# Designing a minibinder against large ribosomal subunit protein uL13

The target is large ribosomal subunit protein uL13: MKTTFFNNIDGTKRKWWVIDAQGKVLGRLATLVAKILMGKHKKEWTPSEDMGDYVIVINADKIVLTGEKWEKKIYRWHSGYLGGLKEYKAIDLYKKDPRKLIYLAVKGMLPKNKTRKRRLARLRIFRGPEHNHHAQKPQKLEIGEDYKI

The starting minibinder is: DNIRREEKEFDLEVFLDLVQDELGDLSEYEIEMIKEKFSELFDEGYDLEDILDILVEMIEEFRQ

Predicted starting complex, target first:
């Protein structure tokens, strides 16, 4: 059996963070989330180690896009087997699933390398104020107007 | 309940996207394999990173 299933992470000490998306600007929030998923929020960060943390995003349904972006921003992705490119205005994608807006924004800010899928698996997004990861004892991360950790 | 069910549904979409990123377009049969295995592992409480690795490996081995 290949050892890649655990990737040599045993008893990992990754932290879990909760971020409230209510009232947060999508692009700026996604940059911060991507930074945490990469581990760049840590002073000891080095590119040779996967130092990223888990991020729980709540209230995804209350995310903010500024200016005309609801009508002008276009989101594109492949939806598995069903034949290729999906393409939606931000407002139309929001109507289908606001969690997808955050997912795609963060995905686009992560380096396209072999670790991206693992980092995205550590991103947990919820529509409303509740999540189901309380056993992991996540820490609330308060985000001010400057979007700094 | 509703939160766990909604998480499962969204995570399936995400994991299909991520397996496709890794391995390219998936056949109808491969998508069904992923759906079935994902549901089993998710319901058993596997860590989601481990689920993703298992799904990728399963499709890689099927394709050999």
């Amino acid at each position: 059996m290949k050892t890649t299933f655990f990737n040599n992470i045993d008893g990992t000490k990754r932290k879990w963070w909760v971020i409230d998306a209510q009232g947060k600007v999508l692009g700026r929030l996604a940059t911060l989330v991507a930074k945490i998923l990469m581990g760049k929020h840590k002073k000891e960060w080095t590119p040779s180690e996967d130092m990223g943390d888990y991020v729980i995003v709540i209230n995804a349904d209350k995310i903010v896009l500024t200016g005309e972006k609801w009508e002008k921003k276009i989101y594109r992705w492949h939806s598995g087997y069903l034949g290729g490119l999906k393409e939606y205005k931000a407002i139309d994608l929001y109507k289908k699933d606001p969690r997808k807006l955050i997912y795609l924004a963060v995905k686009g800010m992560l380096p396209k390398n072999k670790t991206r899928k693992r980092r995205l698996a550590r991103l947990r997004i919820f529509r409303g104020p509740e999540h189901n990861h309380h056993a992991q004892k996540p820490q609330k991360l308060e985000i001010g107007e400057d979007y700094k950790i | 309940d509703n939160i766990r069910r909604e998480e499962k549904e969204f995570d399936l979409e995400v994991f299909l996207d991520l397996v496709q990123d890794e391995l390219g377009d998936l056949s109808e049969y491969e998508i069904e394999m992923i759906k079935e295995k994902f549901s089993e592992l998710f319901d058993e409480g596997y860590d989601l990173e481990d689920i993703l690795d298992i799904l990728v490996e399963m499709i890689e081995e099927f394709r050999q």

All structures and binding outcomes here are computational estimates, and none has been measured.

## Helix 1 and the flanking contacts of helix 3

The first design carries the binder edits E7F/E22Y and is strongly disfavored by the calculation. In the starting complex, E7 on helix 1 forms a salt bridge with target R124, lies against target F126 and hydrogen-bonds to target N132 and H133. Binder E22, farther along the helix, rests on target K117. The variant cannot be placed reliably on the target. Phenylalanine can make none of the polar bonds of E7, which is a plausible cause, although E22Y may contribute.

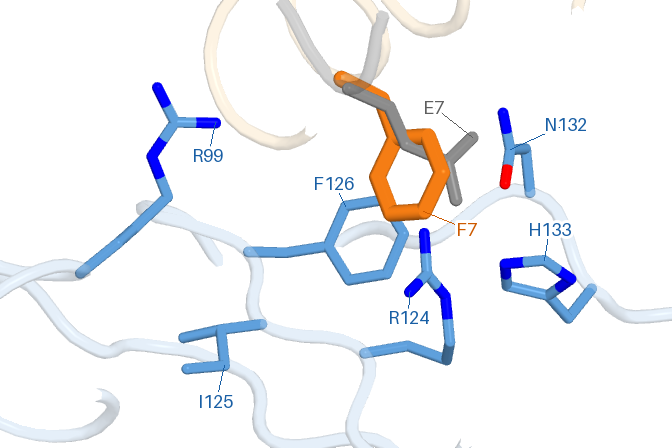
E7F laid onto the earlier pose near target R124, F126, N132 and H133, with the old side chain gray, the new one orange and target residues blue. The close-ups each come from a single predicted structure, whose polar contacts are dashed; the text goes by what most predictions agree on, which may be fewer bonds.

With I3L/Q20N, computed binding goes up, and this becomes the working design. Binder L3 occupies the same patch as the isoleucine, against target F126, E130, H131 and N132. The shorter N20 gives up a hydrogen bond to the backbone of target G80 and only grazes target H78, while binder E13 gains a hydrogen bond to target W77. These modest changes do not reveal which edit helps.

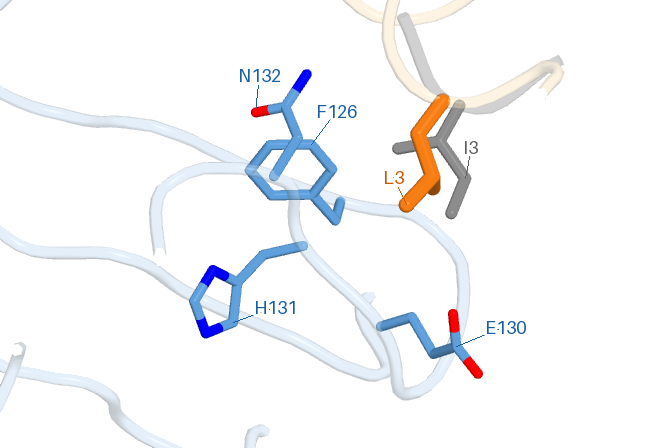
I3L beside target F126, E130, H131 and N132.

E6Q/E49D is predicted to be damaging. Binder Q6 keeps the backbone hydrogen bond to target R99. On helix 3, D49 retains the salt bridge to target R122, but no longer packs against it or hydrogen-bonds to target Y54, suggesting that reach matters here as well as charge. Binder E13 also loses its bond to target W77 and approaches the like-charged target D97, so the cost may be shared.

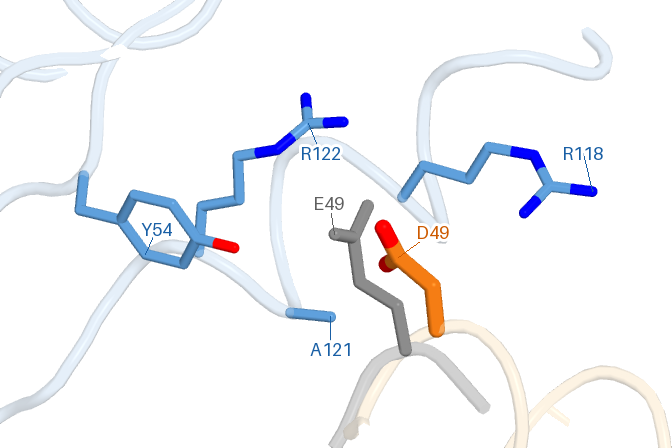
E49D with target Y54, R118, A121 and R122.

The next design combines F10D/L18W/E32I, and computed binding goes down sharply. In the working design, F10 nestles against target R99, K100 and I125, and L18 against target K117 and L120, while E32 on helix 2 has no lasting contact. No dependable pose emerges for the variant. Aspartate would remove a broad nonpolar surface and tryptophan could crowd the leucine's site, but their effects cannot be separated.

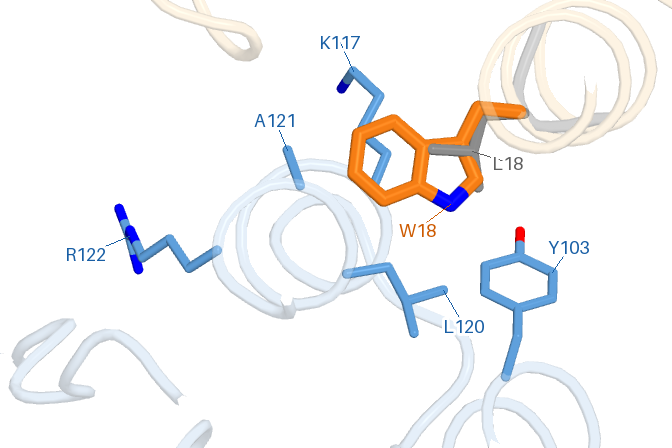
L18W laid onto the earlier pose among target Y103, K117, L120 and A121.

E7F/L52G is also strongly disfavored, and its position on the target is uncertain. The polar bonds of binder E7 are again impossible, and glycine removes the side chain with which L52 leans on target K117. Glycine also tends to destabilize helices. Both designs containing E7F fare badly, which casts suspicion on that edit without isolating it.

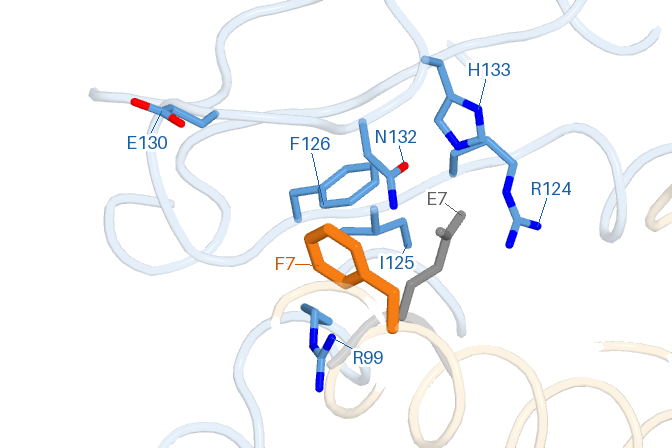
E7F superimposed on the earlier pose, with target R124, F126, E130, N132 and H133.

For R4H/F10K/E49Y, the prediction is severe damage. Binder R4 only brushes target N132, so the other positions are likelier causes. Lysine would replace the ring of F10 with a positive charge beside target R99 and K100, and tyrosine cannot reproduce the salt bridge from E49 to target R122. This reasoning rests on the old contacts, since the variant has no trustworthy pose.

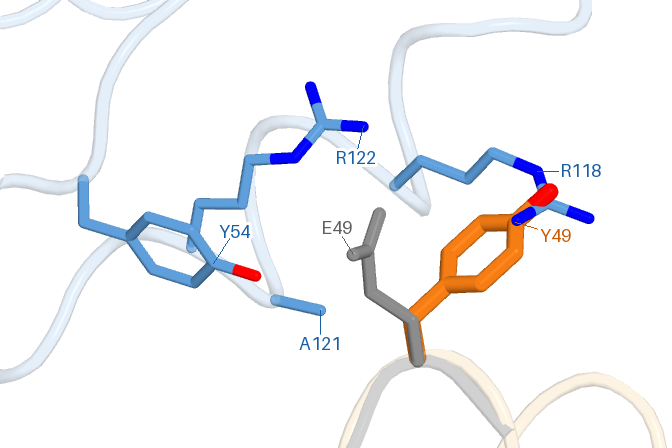
E49Y laid onto the earlier pose near target Y54, R118, A121 and R122.

## The middle of helix 1 and the neighboring helices

Computed binding goes down steeply with R4M/D17E/E49S. M4 remains as peripheral as the arginine. Binder D17 packs against and hydrogen-bonds to target Y103 and pairs with target K107, whereas the longer E17 turns to target W77 and K100. S49 loses the hold on target Y54 and R122, and binder D21 loses its salt bridge to target R116. New contacts, including a hydrogen bond from binder D47 to target Y54, apparently do not compensate. Even an edit that conserves charge can change a residue's partners.

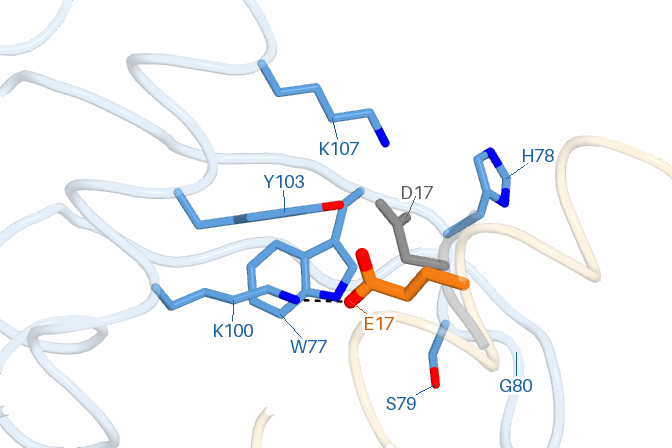
D17E among target W77, H78, K100, Y103 and K107.

The calculation strongly disfavors R4K/D11P and finds no reliable placement for it. R4K is a conservative edit at a marginal contact. D11P removes a salt bridge to target R124 and puts proline, which lacks the backbone hydrogen needed for helical bonding, inside the main binding helix. Distortion of that helix is a reasonable inference.

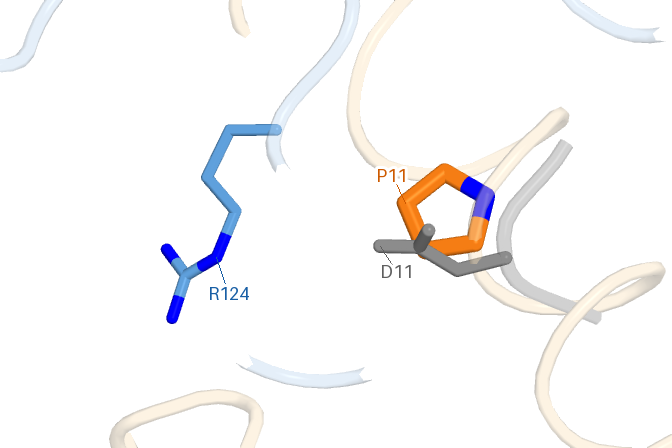
D11P laid onto the earlier pose beside target R124.

D11M/D50I is predicted to be highly advantageous, and both edits join the working design. M11 also gives up the salt bridge to target R124, making only glancing contact with target A121, L123 and R124. Position 50, on helix 3, has no steady partner before or after. The contacts therefore do not explain the gain, though removing aspartates might stabilize the helices or ease repulsion within this acidic binder. The bridge from position 11 appears dispensable, which supports proline as the problem in the preceding design.

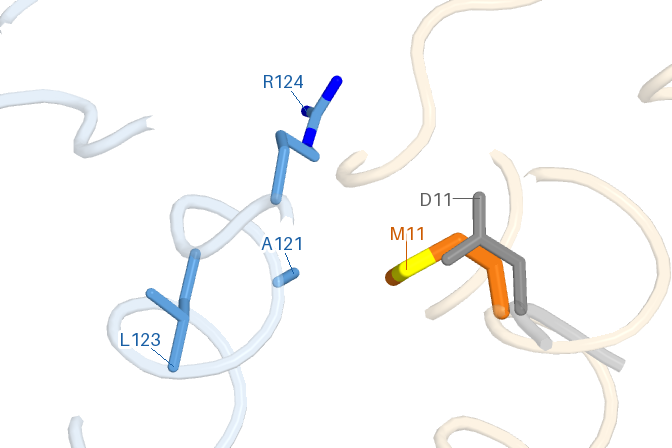
D11M near target A121, L123 and R124.

With F15H/I31N, computed binding goes down. Binder F15 lies against target A121, a contact that histidine does not maintain. On helix 2, I31 skims target Y81 and L82, and N31 skims only Y81. Both edits make a nonpolar side chain more polar, so poorer packing at the interface or within the binder could be responsible.

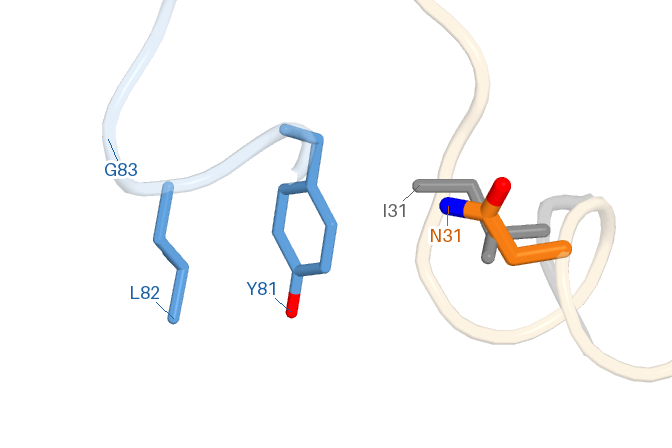
I31N beside target Y81, L82 and G83.

## The basic patch facing helices 1 and 3

D21E/L52V/V56F is favored by the calculation and is carried forward. Binder E21 keeps the salt bridges to target K107 and R116, reaches target K112 as well, and rests against target H78. V52 preserves the contact with target K117, and F56 now joins it, where V56 had no steady partner. An aromatic ring suits the long hydrocarbon stem of a lysine. Binder D17 also gains hydrogen bonding to target H78 as N20 loses it. This design alone cannot apportion the credit.

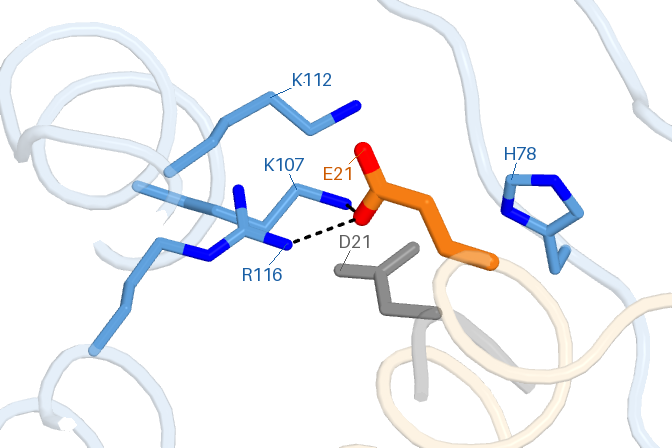
D21E with target H78, K107, K112 and R116.

L16P/E21D is disfavored relative to this working design. D21 still pairs with target K107 and R116 but no longer reaches target K112 or H78. Position 16 has no stable target contact as either leucine or proline, yet contacts shift along helix 1: binder E7 loses its bridge to target R124, E13 its packing on target W77, and F15 its packing on target A121. Such scattered losses would fit a helix disturbed by proline.

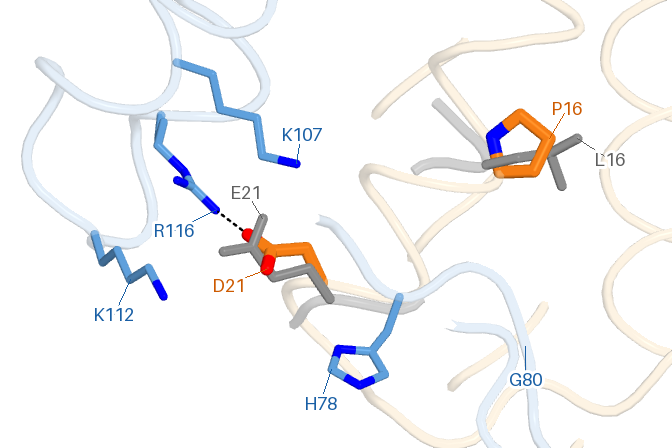
L16P and E21D with target H78, G80, K107, K112 and R116.

The design carrying V14W/D17F/E21Y is predicted to be severely damaging. W14 extends the valine's contact with target Y103 to target L104 and K107. F17 lies against target W77, L104 and K107, and Y21 also meets that lysine. In exchange, the hydrogen bonds and salt bridges of positions 17 and 21 vanish, and binder L3, E6 and F10 each lose some contact. Surrounding a positive charge with rings seems a poor substitute for pairing it with carboxylates, and the added bulk may displace the helix.

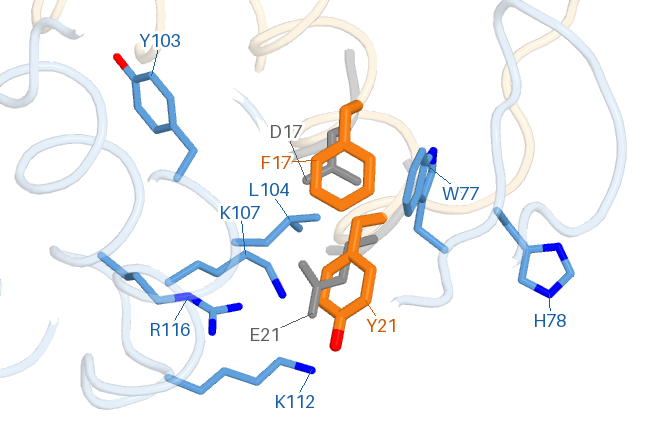
D17F and E21Y among target W77, H78, Y103, L104, K107, K112 and R116.

I50P/D53E leaves computed binding about the same, and the working design is retained. E53 packs against and pairs with target R118 just as the aspartate does. I50, which by now touches target F6, loses that contact as proline, so this packing seems to contribute little. Proline may be easier to accommodate here, early in helix 3, than in the middle of helix 1.

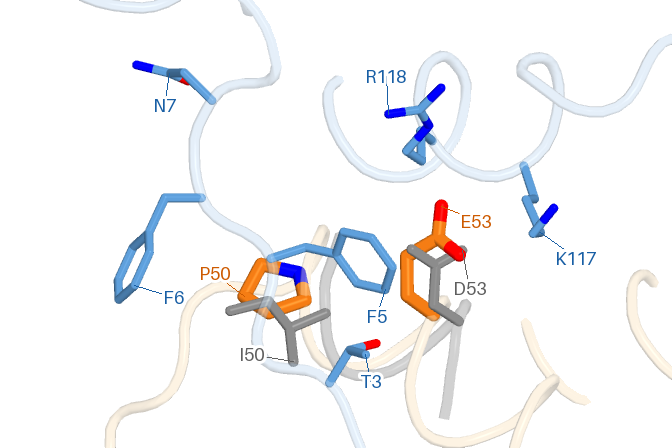
I50P and D53E with target F6, N7, K117 and R118.

N20Q/E21D/D53E is predicted to be tolerated, with no clear gain, and is not adopted. Q20 rests on target H78 as the asparagine does. D21 loses target K112 and H78 but keeps its other salt bridges. E53 stays against target R118 while its charge pairs with target K117, and binder E49 picks up a bridge to R118. The clustered basic residues appear to offer interchangeable partners.

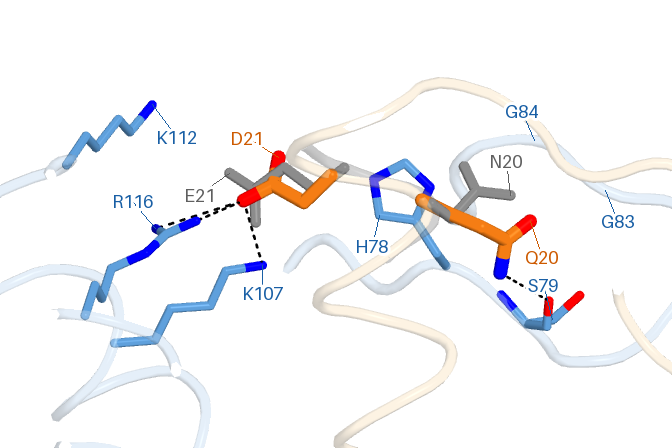
N20Q and E21D near target H78, K107, K112 and R116.

The calculation is essentially indifferent to N2S/E21D, so the working design stands. Binder position 2 has no persistent contact in either form, and D21 touches target H78 and bridges to target K107 and R116, without reaching K112. This is nearly a test of position 21 alone, and it suggests that either acid serves. By inference, L16P is the likelier liability in L16P/E21D, and the helix 3 edits are the likelier source of the gain from D21E/L52V/V56F.

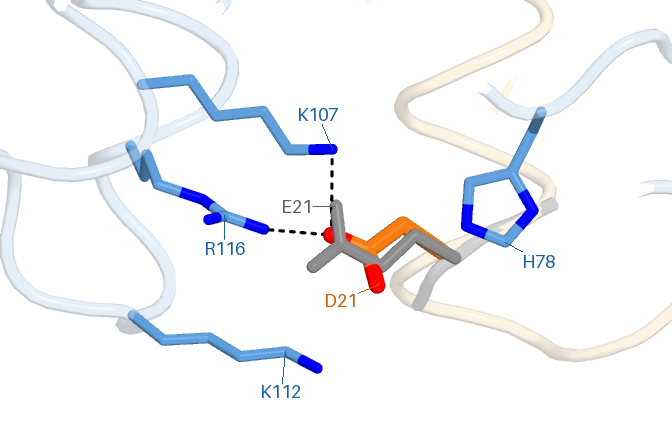
E21D beside target H78, K107, K112 and R116.

## The interface as a whole

The best design carries I3L/D11M/Q20N/D21E/D50I/L52V/V56F. It is strongly favored over the starting design by the calculation, and its interface is predicted with confidence.

Its sequence is: DNLRREEKEFMLEVFLDLVNEELGDLSEYEIEMIKEKFSELFDEGYDLEIIVDILFEMIEEFRQ

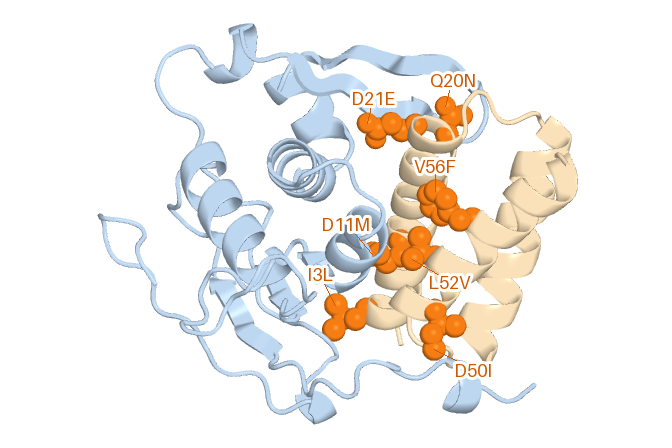
The whole final complex, with the target pale blue, the binder pale orange and the side chains that differ from the start as orange spheres.

Against uL13, the predictions favor an unbroken helix 1 that intersperses acids with nonpolar side chains. Binder E7 serves target R124, N132 and H133, D17 serves target H78, Y103 and K107, and either acid at position 21 pairs with target K107 and R116. For packing, the favored binder has leucine at 3 against target F126, phenylalanine at 10 against target R99, K100 and I125, valine at 14 on target Y103, phenylalanine at 15 on target A121, and leucine at 18 against target K117 and L120.

On helix 3, the predictions favor glutamate at 49 to reach target Y54 and R122, either acid at 53 near target R118, and nonpolar side chains at 52 and 56 around target K117. They also favor replacing the aspartates at binder positions 11 and 50 together with nonpolar residues.

Because every design combines edits, the cautions are inferences. The calculation disfavors designs that put aromatic rings in place of the key acids, a charge at position 10, a shorter side chain at 49, polar residues at 15 and 31, glycine at 52, or proline within helix 1.